Side-chain changes at the interface between a nanobody and TusB

The starting design is a 124-residue nanobody, modelled with all three CDR loops and part of its framework against the sulfurtransferase complex subunit TusB from Neiella. All structures and binding effects described here are computed, and none has been measured in an experiment.

Target sequence: MSSVSDRPIALLYVIRDEISGNWLDLVTEDDVIVLVENGVYRQQSQLPPISRIYALTSDCSARSVEPRAQIIDHGQWVDLSLRCQHIIRI

Starting nanobody: QVQLVESGGGLVQAGGSLRLSCAASRRTIGELVMAWFRQAPGKEREFVAKIIWSTGRTTYGDSVKGRFTISRDNAEYLVYLQMDSLKPEDTAVYYCAAMTESYTDLTPESGLYWGQGTQVTVSS

Residues are numbered sequentially along each chain, without an antibody numbering scheme. CDR2 covers target A10, L11 and Q85 and makes polar contacts with the target loop carrying T28, D30 and D31. CDR1 rests on target L11, L26 and H86, while CDR3 reaches the helix bearing target N22 and W23, as well as target I88 and I90. Each mutant is compared with the parent sequence, meaning the best design up to that point.

The first mutant combines T55S and T59Q in CDR2. Binder T55 packs against and hydrogen-bonds to target Q85, and binder T59 lies on target T28 and bonds to D30. The pair is predicted to diminish binding. No reliable pose emerges, so the lost methyl group at 55 and the longer side chain at 59 are only candidate causes.

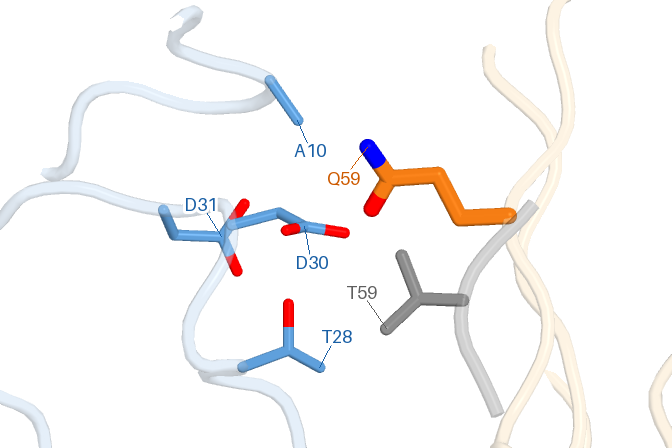
T59Q beside target A10, T28, D30 and D31, with the old side chain gray, the new one orange and target residues blue, as in all close-ups. These views use one predicted model apiece and draw its polar contacts as dashes; the discussion ignores those that don't recur across predictions.

T55S, again altering the contact with target Q85, is next paired with G111F, at a CDR3 glycine that grazes target N22 and W23. Predicted binding is sharply diminished, and the complex cannot be placed with confidence. A phenyl ring may be hard to accommodate here, although neither swap is tested alone.

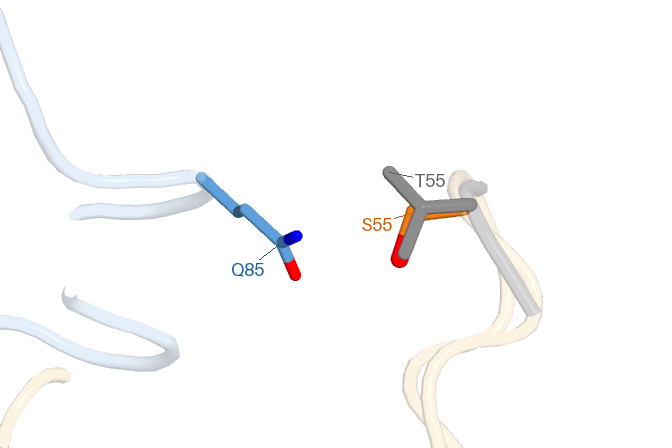
T55S near target Q85, with the mutant laid onto the parent's pose.

A35D changes a CDR1 alanine at the edge of target L26, and L106R changes a CDR3 leucine resting on target I90. Together they are predicted to diminish binding. The new geometry is uncertain, but both swaps bring charge toward hydrocarbon, which would offer little compensation for lost hydration.

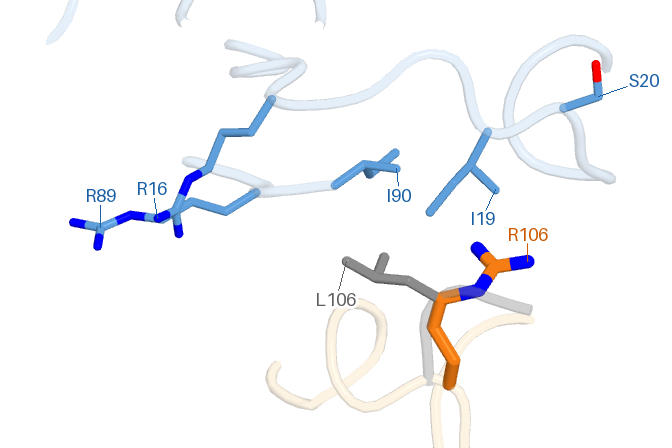
L106R among target R16, I19, S20, R89 and I90.

Another mutant carries K50R and L106T. Besides the leucine on target I90, this replaces a CDR2 lysine that packs against target L26 and T28, hydrogen-bonds to T28 and the L26 backbone, and forms a salt bridge with D31. The prediction is diminished binding, with no dependable pose. Arginine keeps the charge, but its broad, flat tip may not fit where lysine's compact one does.

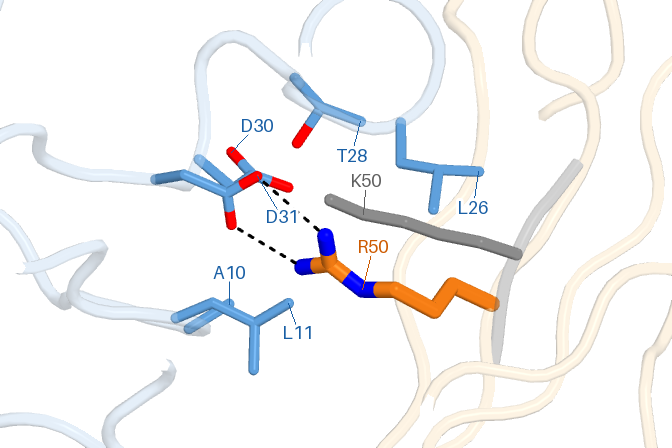
K50R with target A10, L11, L26, T28, D30 and D31.

A35G trims the alanine near target L26, while K50D replaces the lysine paired with target D31. This combination is predicted to diminish binding greatly. Its contacts cannot be assigned, though a short, acidic side chain would plausibly lose the lysine's bonds and repel the target aspartate.

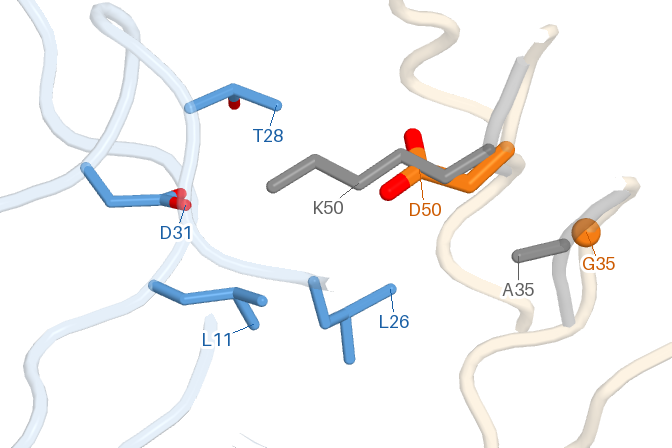
K50D and A35G, laid onto the parent's pose, with target L11, L26, T28 and D31.

K50S and G111V alter the same lysine at target L26, T28 and D31, and the glycine beside target N22 and W23. Modelled binding falls steeply, and no convincing arrangement is found. Serine is probably too short to span the lysine's partners, but the valine may share the blame.

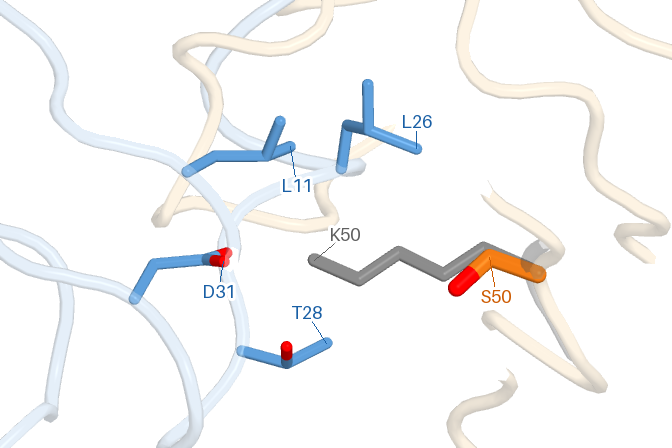
K50S, laid onto the parent's pose, with target L11, L26, T28 and D31.

E109D and G111K both lie in CDR3, where the backbone of binder E109 bonds to target N22 and the glycine lightly brushes N22 and W23. The swaps are predicted to boost binding, and the mutant becomes the parent sequence. Binder D109 now forms a salt bridge with target R16, the binder P108 backbone bonds to that arginine, and binder S110 bonds to the target R89 backbone through both its backbone and its side chain. Binder S54 loses its bond to target H86, and binder M99 leaves target W23. Since the new lysine holds no steady contact, the gain seems to come from a repositioned loop, which either swap could promote.

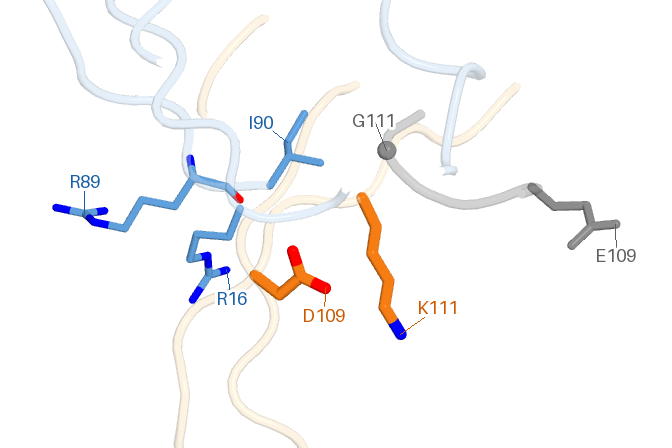
E109D and G111K with target R16, R89 and I90, the old binder laid onto the new pose.

On this parent, K50Q replaces the lysine contacting target L11, L26, T28 and D31, and T59V replaces the threonine against target T28 and D30. A large loss of binding is predicted, and the pose is unresolved. Glutamine lacks the charge and valine the hydroxyl, so both target aspartates may lose a partner.

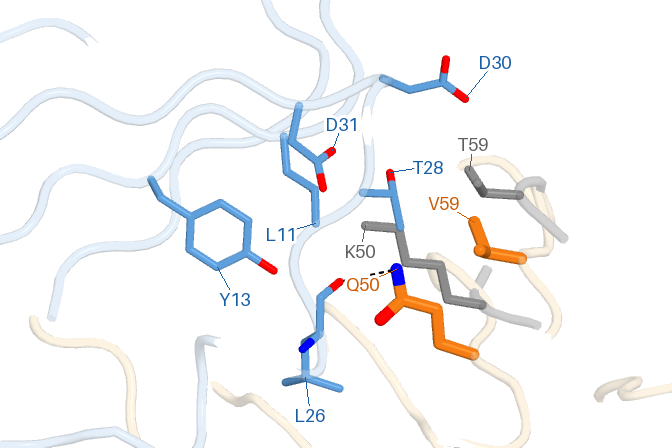
K50Q and T59V with target L11, Y13, L26, T28, D30 and D31.

V33P changes a CDR1 valine lying on target L11 and L26, and S110T changes the serine bonded to target R89. These swaps are predicted to diminish binding severely. There is no trustworthy structure to explain why, though proline could distort CDR1 and a branched threonine could crowd the backbone pairing.

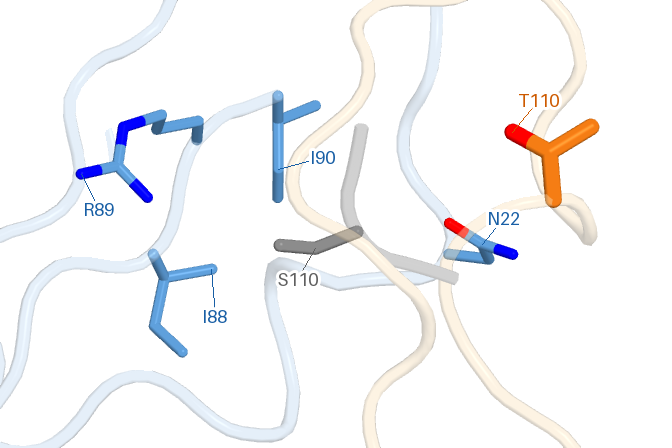
S110T, laid onto the parent's pose, with target N22, I88, R89 and I90.

P108Y and L112D replace the proline whose backbone bonds to target R16 and the leucine resting on target N22. Expected binding is much diminished, and the nanobody has no well-defined placement. Removing proline may loosen the loop, and aspartate may suit the nearby target W23 and L26 poorly.

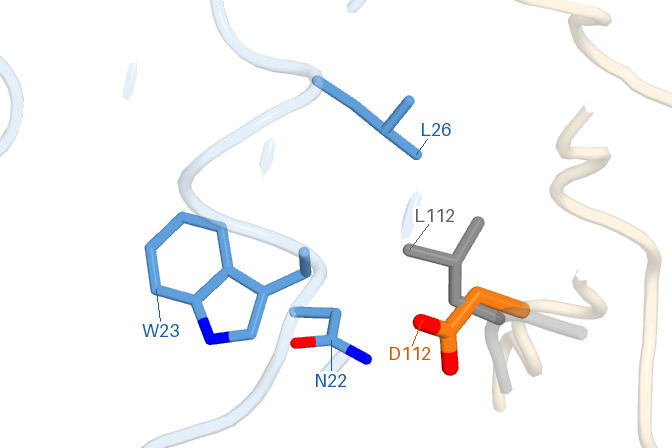
L112D beside target N22, W23 and L26.

P108D and S110M alter the residues bonded to target R16 and R89, respectively. The mutant is predicted to diminish binding. Binder D108 only skims target R89, while binder M110 packs against target I88 and keeps the backbone pairing with R89, without serine's side-chain bond. Packing is also lost elsewhere on target I88, Q85 and D30, which suggests a less snug overall fit.

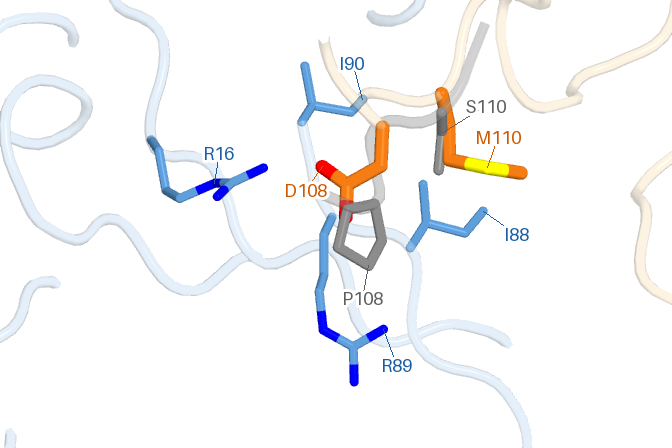
S110M and P108D with target R16, I88, R89 and I90.

S110M alone isolates the change to the serine on the target R89 backbone. It too diminishes predicted binding. Methionine lies against target I88 and I90, but both bonds to R89 disappear. Binder L32, V33 and K50 each give up some packing, while binder S54, M99 and L112 gain contacts. The long side chain appears to shift the nanobody in a way that its new contacts do not repay.

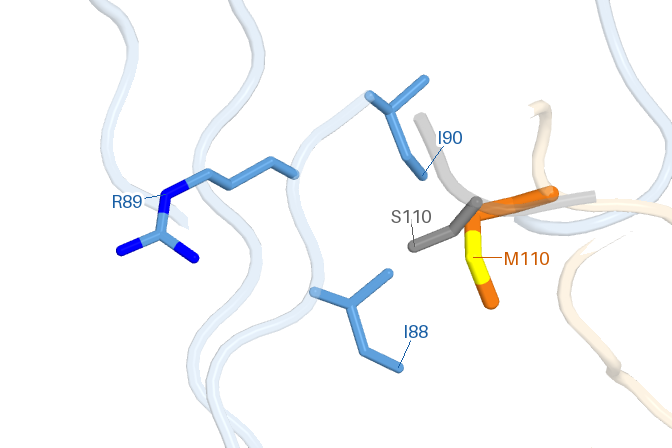
S110M with target I88, R89 and I90.

R57G removes a CDR2 arginine that lies across target A10 and Q85 and pairs with D30, while L112Y enlarges the leucine on target N22. Binding is predicted to diminish. The tyrosine packs against target N22, W23 and L26 and bonds to the N22 backbone, but the glycine scarcely reaches target Q85, and binder S110 loses its backbone pairing with target R89. Those losses may outweigh what the tyrosine adds.

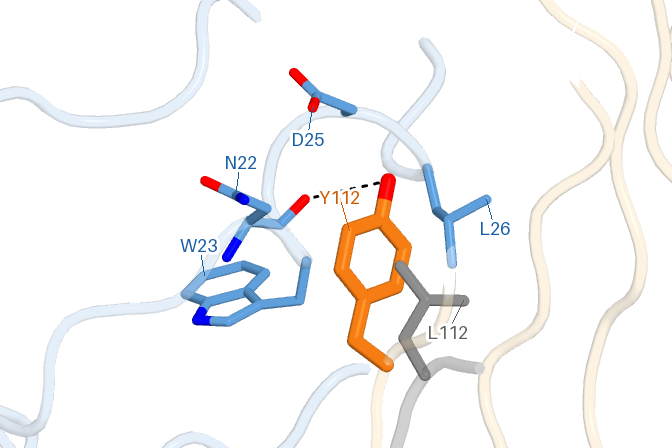
L112Y against target N22, W23, D25 and L26.

R57W, with no accompanying swap, replaces the same arginine at target A10, Q85 and D30. It is predicted to boost binding strongly and is carried into the parent sequence. Tryptophan retains the packing, extends it to target P8, and trades the salt bridge for a hydrogen bond to D30. Binder M99 also regains target W23. The indole probably suits this site because it covers a broad nonpolar patch while still offering an NH to the aspartate.

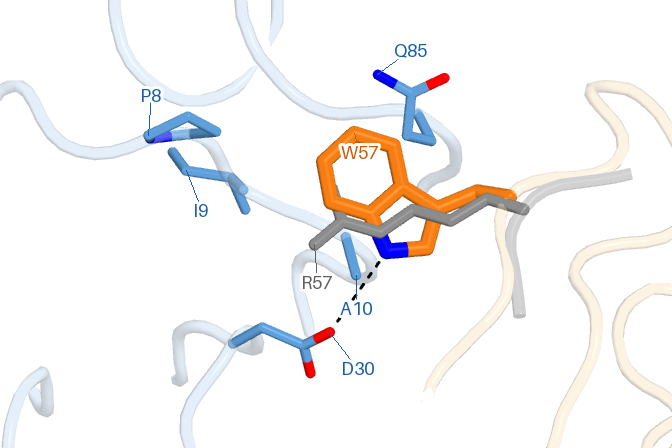
R57W with target P8, I9, A10, D30 and Q85.

S110H replaces a serine that, in this parent, bonds through its side chain to the target R89 backbone. Predicted binding is essentially unchanged, and the serine stays. Histidine packs against target I88, while binder K50 loses its packing on target L26. The serine's bond thus seems replaceable, although the contacts do not explain why histidine is tolerated here when methionine was not in the earlier parent.

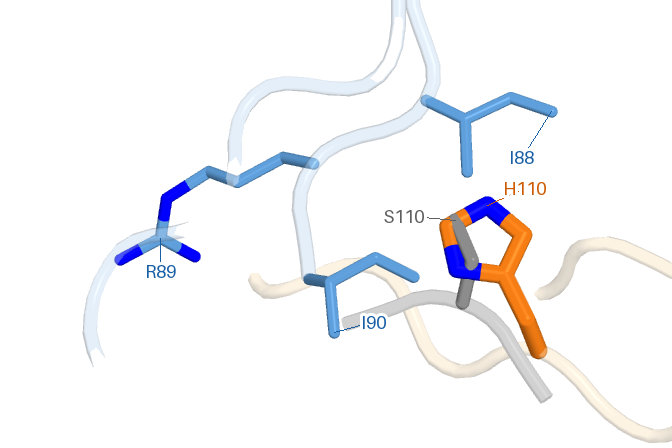
S110H with target I88, R89 and I90.

L32F changes a CDR1 leucine on target H86 and I88, and W57Y changes the tryptophan spanning target P8, A10, Q85 and D30. The result is diminished predicted binding. Phenylalanine keeps only target H86, and tyrosine loses both target P8 and the bond to D30. Aromatic character alone seems insufficient, though the cost cannot be divided between the swaps.

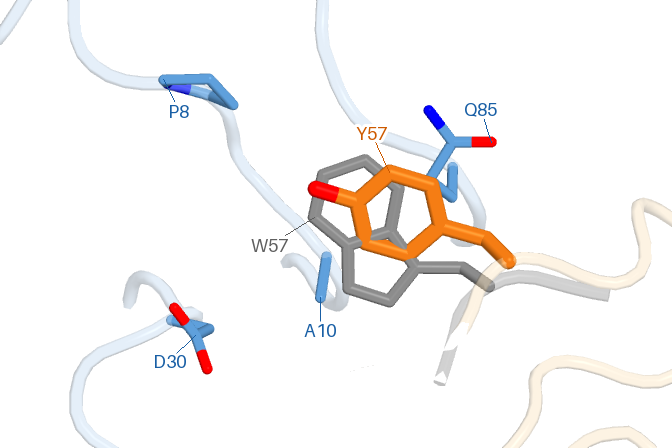
W57Y with target P8, A10, D30 and Q85.

T59S removes a methyl group from the threonine that packs against target T28 and D30 and bonds to D30. This is predicted to diminish binding. Serine keeps the hydrogen bond but loses the packing, implying that the methyl group matters in its own right.

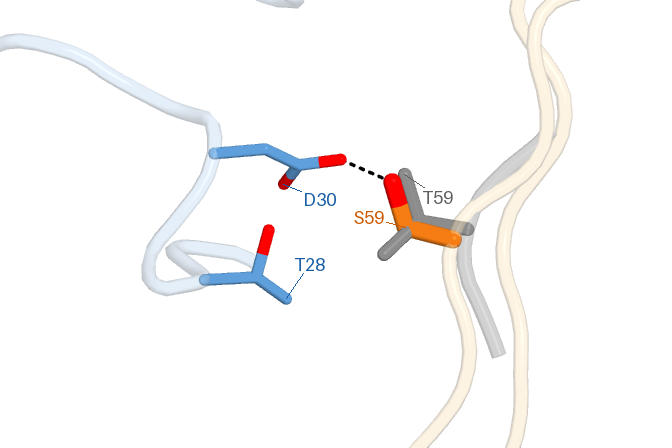
T59S beside target T28 and D30.

I52F enlarges the CDR2 isoleucine seated among target A10, L11 and Q85. Computed binding drops markedly. The ring contacts target L11, Q85 and H86 but leaves A10, and target D30 loses its bond to binder W57 and its packing with binder T59. A new salt bridge from binder E101 to target R89 does not compensate, perhaps because the bulky ring unseats neighbouring CDR2 residues.

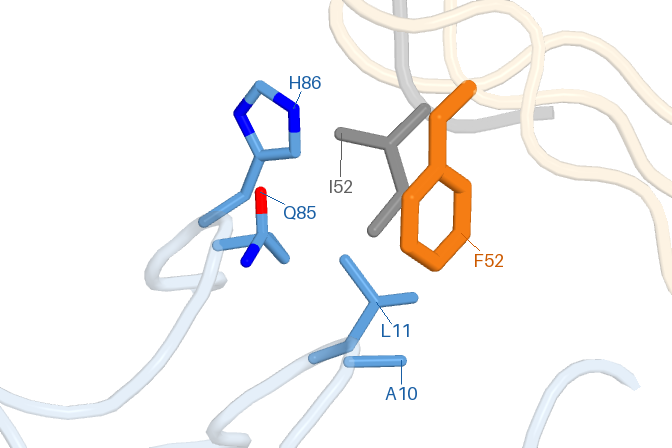
I52F among target A10, L11, Q85 and H86.

L32I reshapes the leucine on target H86 and I88, and M99V shortens the CDR3 methionine touching target W23, L26 and I88. The pair is predicted to boost binding, and both swaps are kept. Isoleucine preserves the leucine's contacts, while valine retains only target W23. Elsewhere, binder R45 bonds to target N22, binder K50 packs against target L11, and binder E101 pairs with target R89, although binder V33 leaves target L26. The compact, branched residues may let the surfaces settle together, but neither can be credited alone.

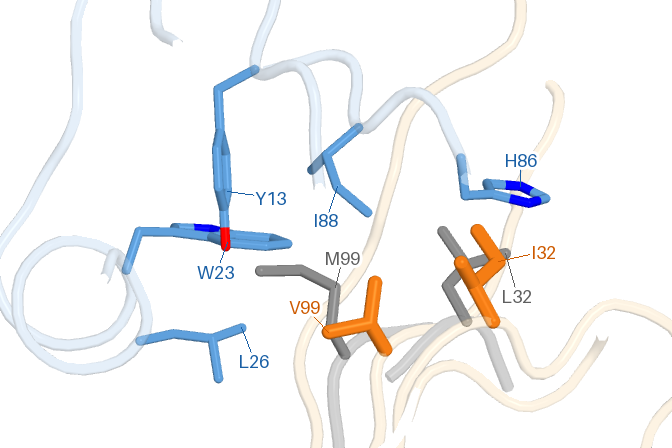
M99V and L32I with target Y13, W23, L26, H86 and I88.

This mutant is the best design overall. It carries L32I, R57W, M99V, E109D and G111K, has a confidently modelled interface, and is predicted to bind far better than the starting design.

Final nanobody: QVQLVESGGGLVQAGGSLRLSCAASRRTIGEIVMAWFRQAPGKEREFVAKIIWSTGWTTYGDSVKGRFTISRDNAEYLVYLQMDSLKPEDTAVYYCAAVTESYTDLTPDSKLYWGQGTQVTVSS

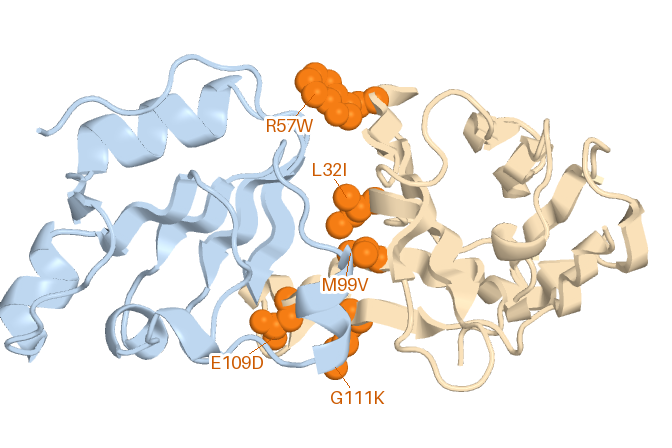
The whole final complex, with the target pale blue, the binder pale orange and side chains that differ from the start as orange spheres.

Against TusB, the predictions favor a closely fitted CDR2. That means lysine at 50 for target L26, T28 and D31, isoleucine at 52 over target A10 and L11, tryptophan at 57 reaching from target P8 to D30, and threonine at 59 supplying both packing and a hydrogen bond. Single swaps support the choices at 52, 57 and 59, whereas the case for lysine rests on paired swaps, all unfavorable. Around this core, they favor modest aliphatic residues at binder 32, 33 and 99, and a CDR3 that presents aspartate at 109 to target R16 and serine at 110 to the target R89 backbone, with histidine tolerated there. They disfavor phenylalanine at 52, serine at 59 and methionine at 110. With less certainty, because the swaps come in pairs, they also argue against replacing binder K50, placing proline at 33, or adding charge at the nonpolar binder positions 35, 106 and 112.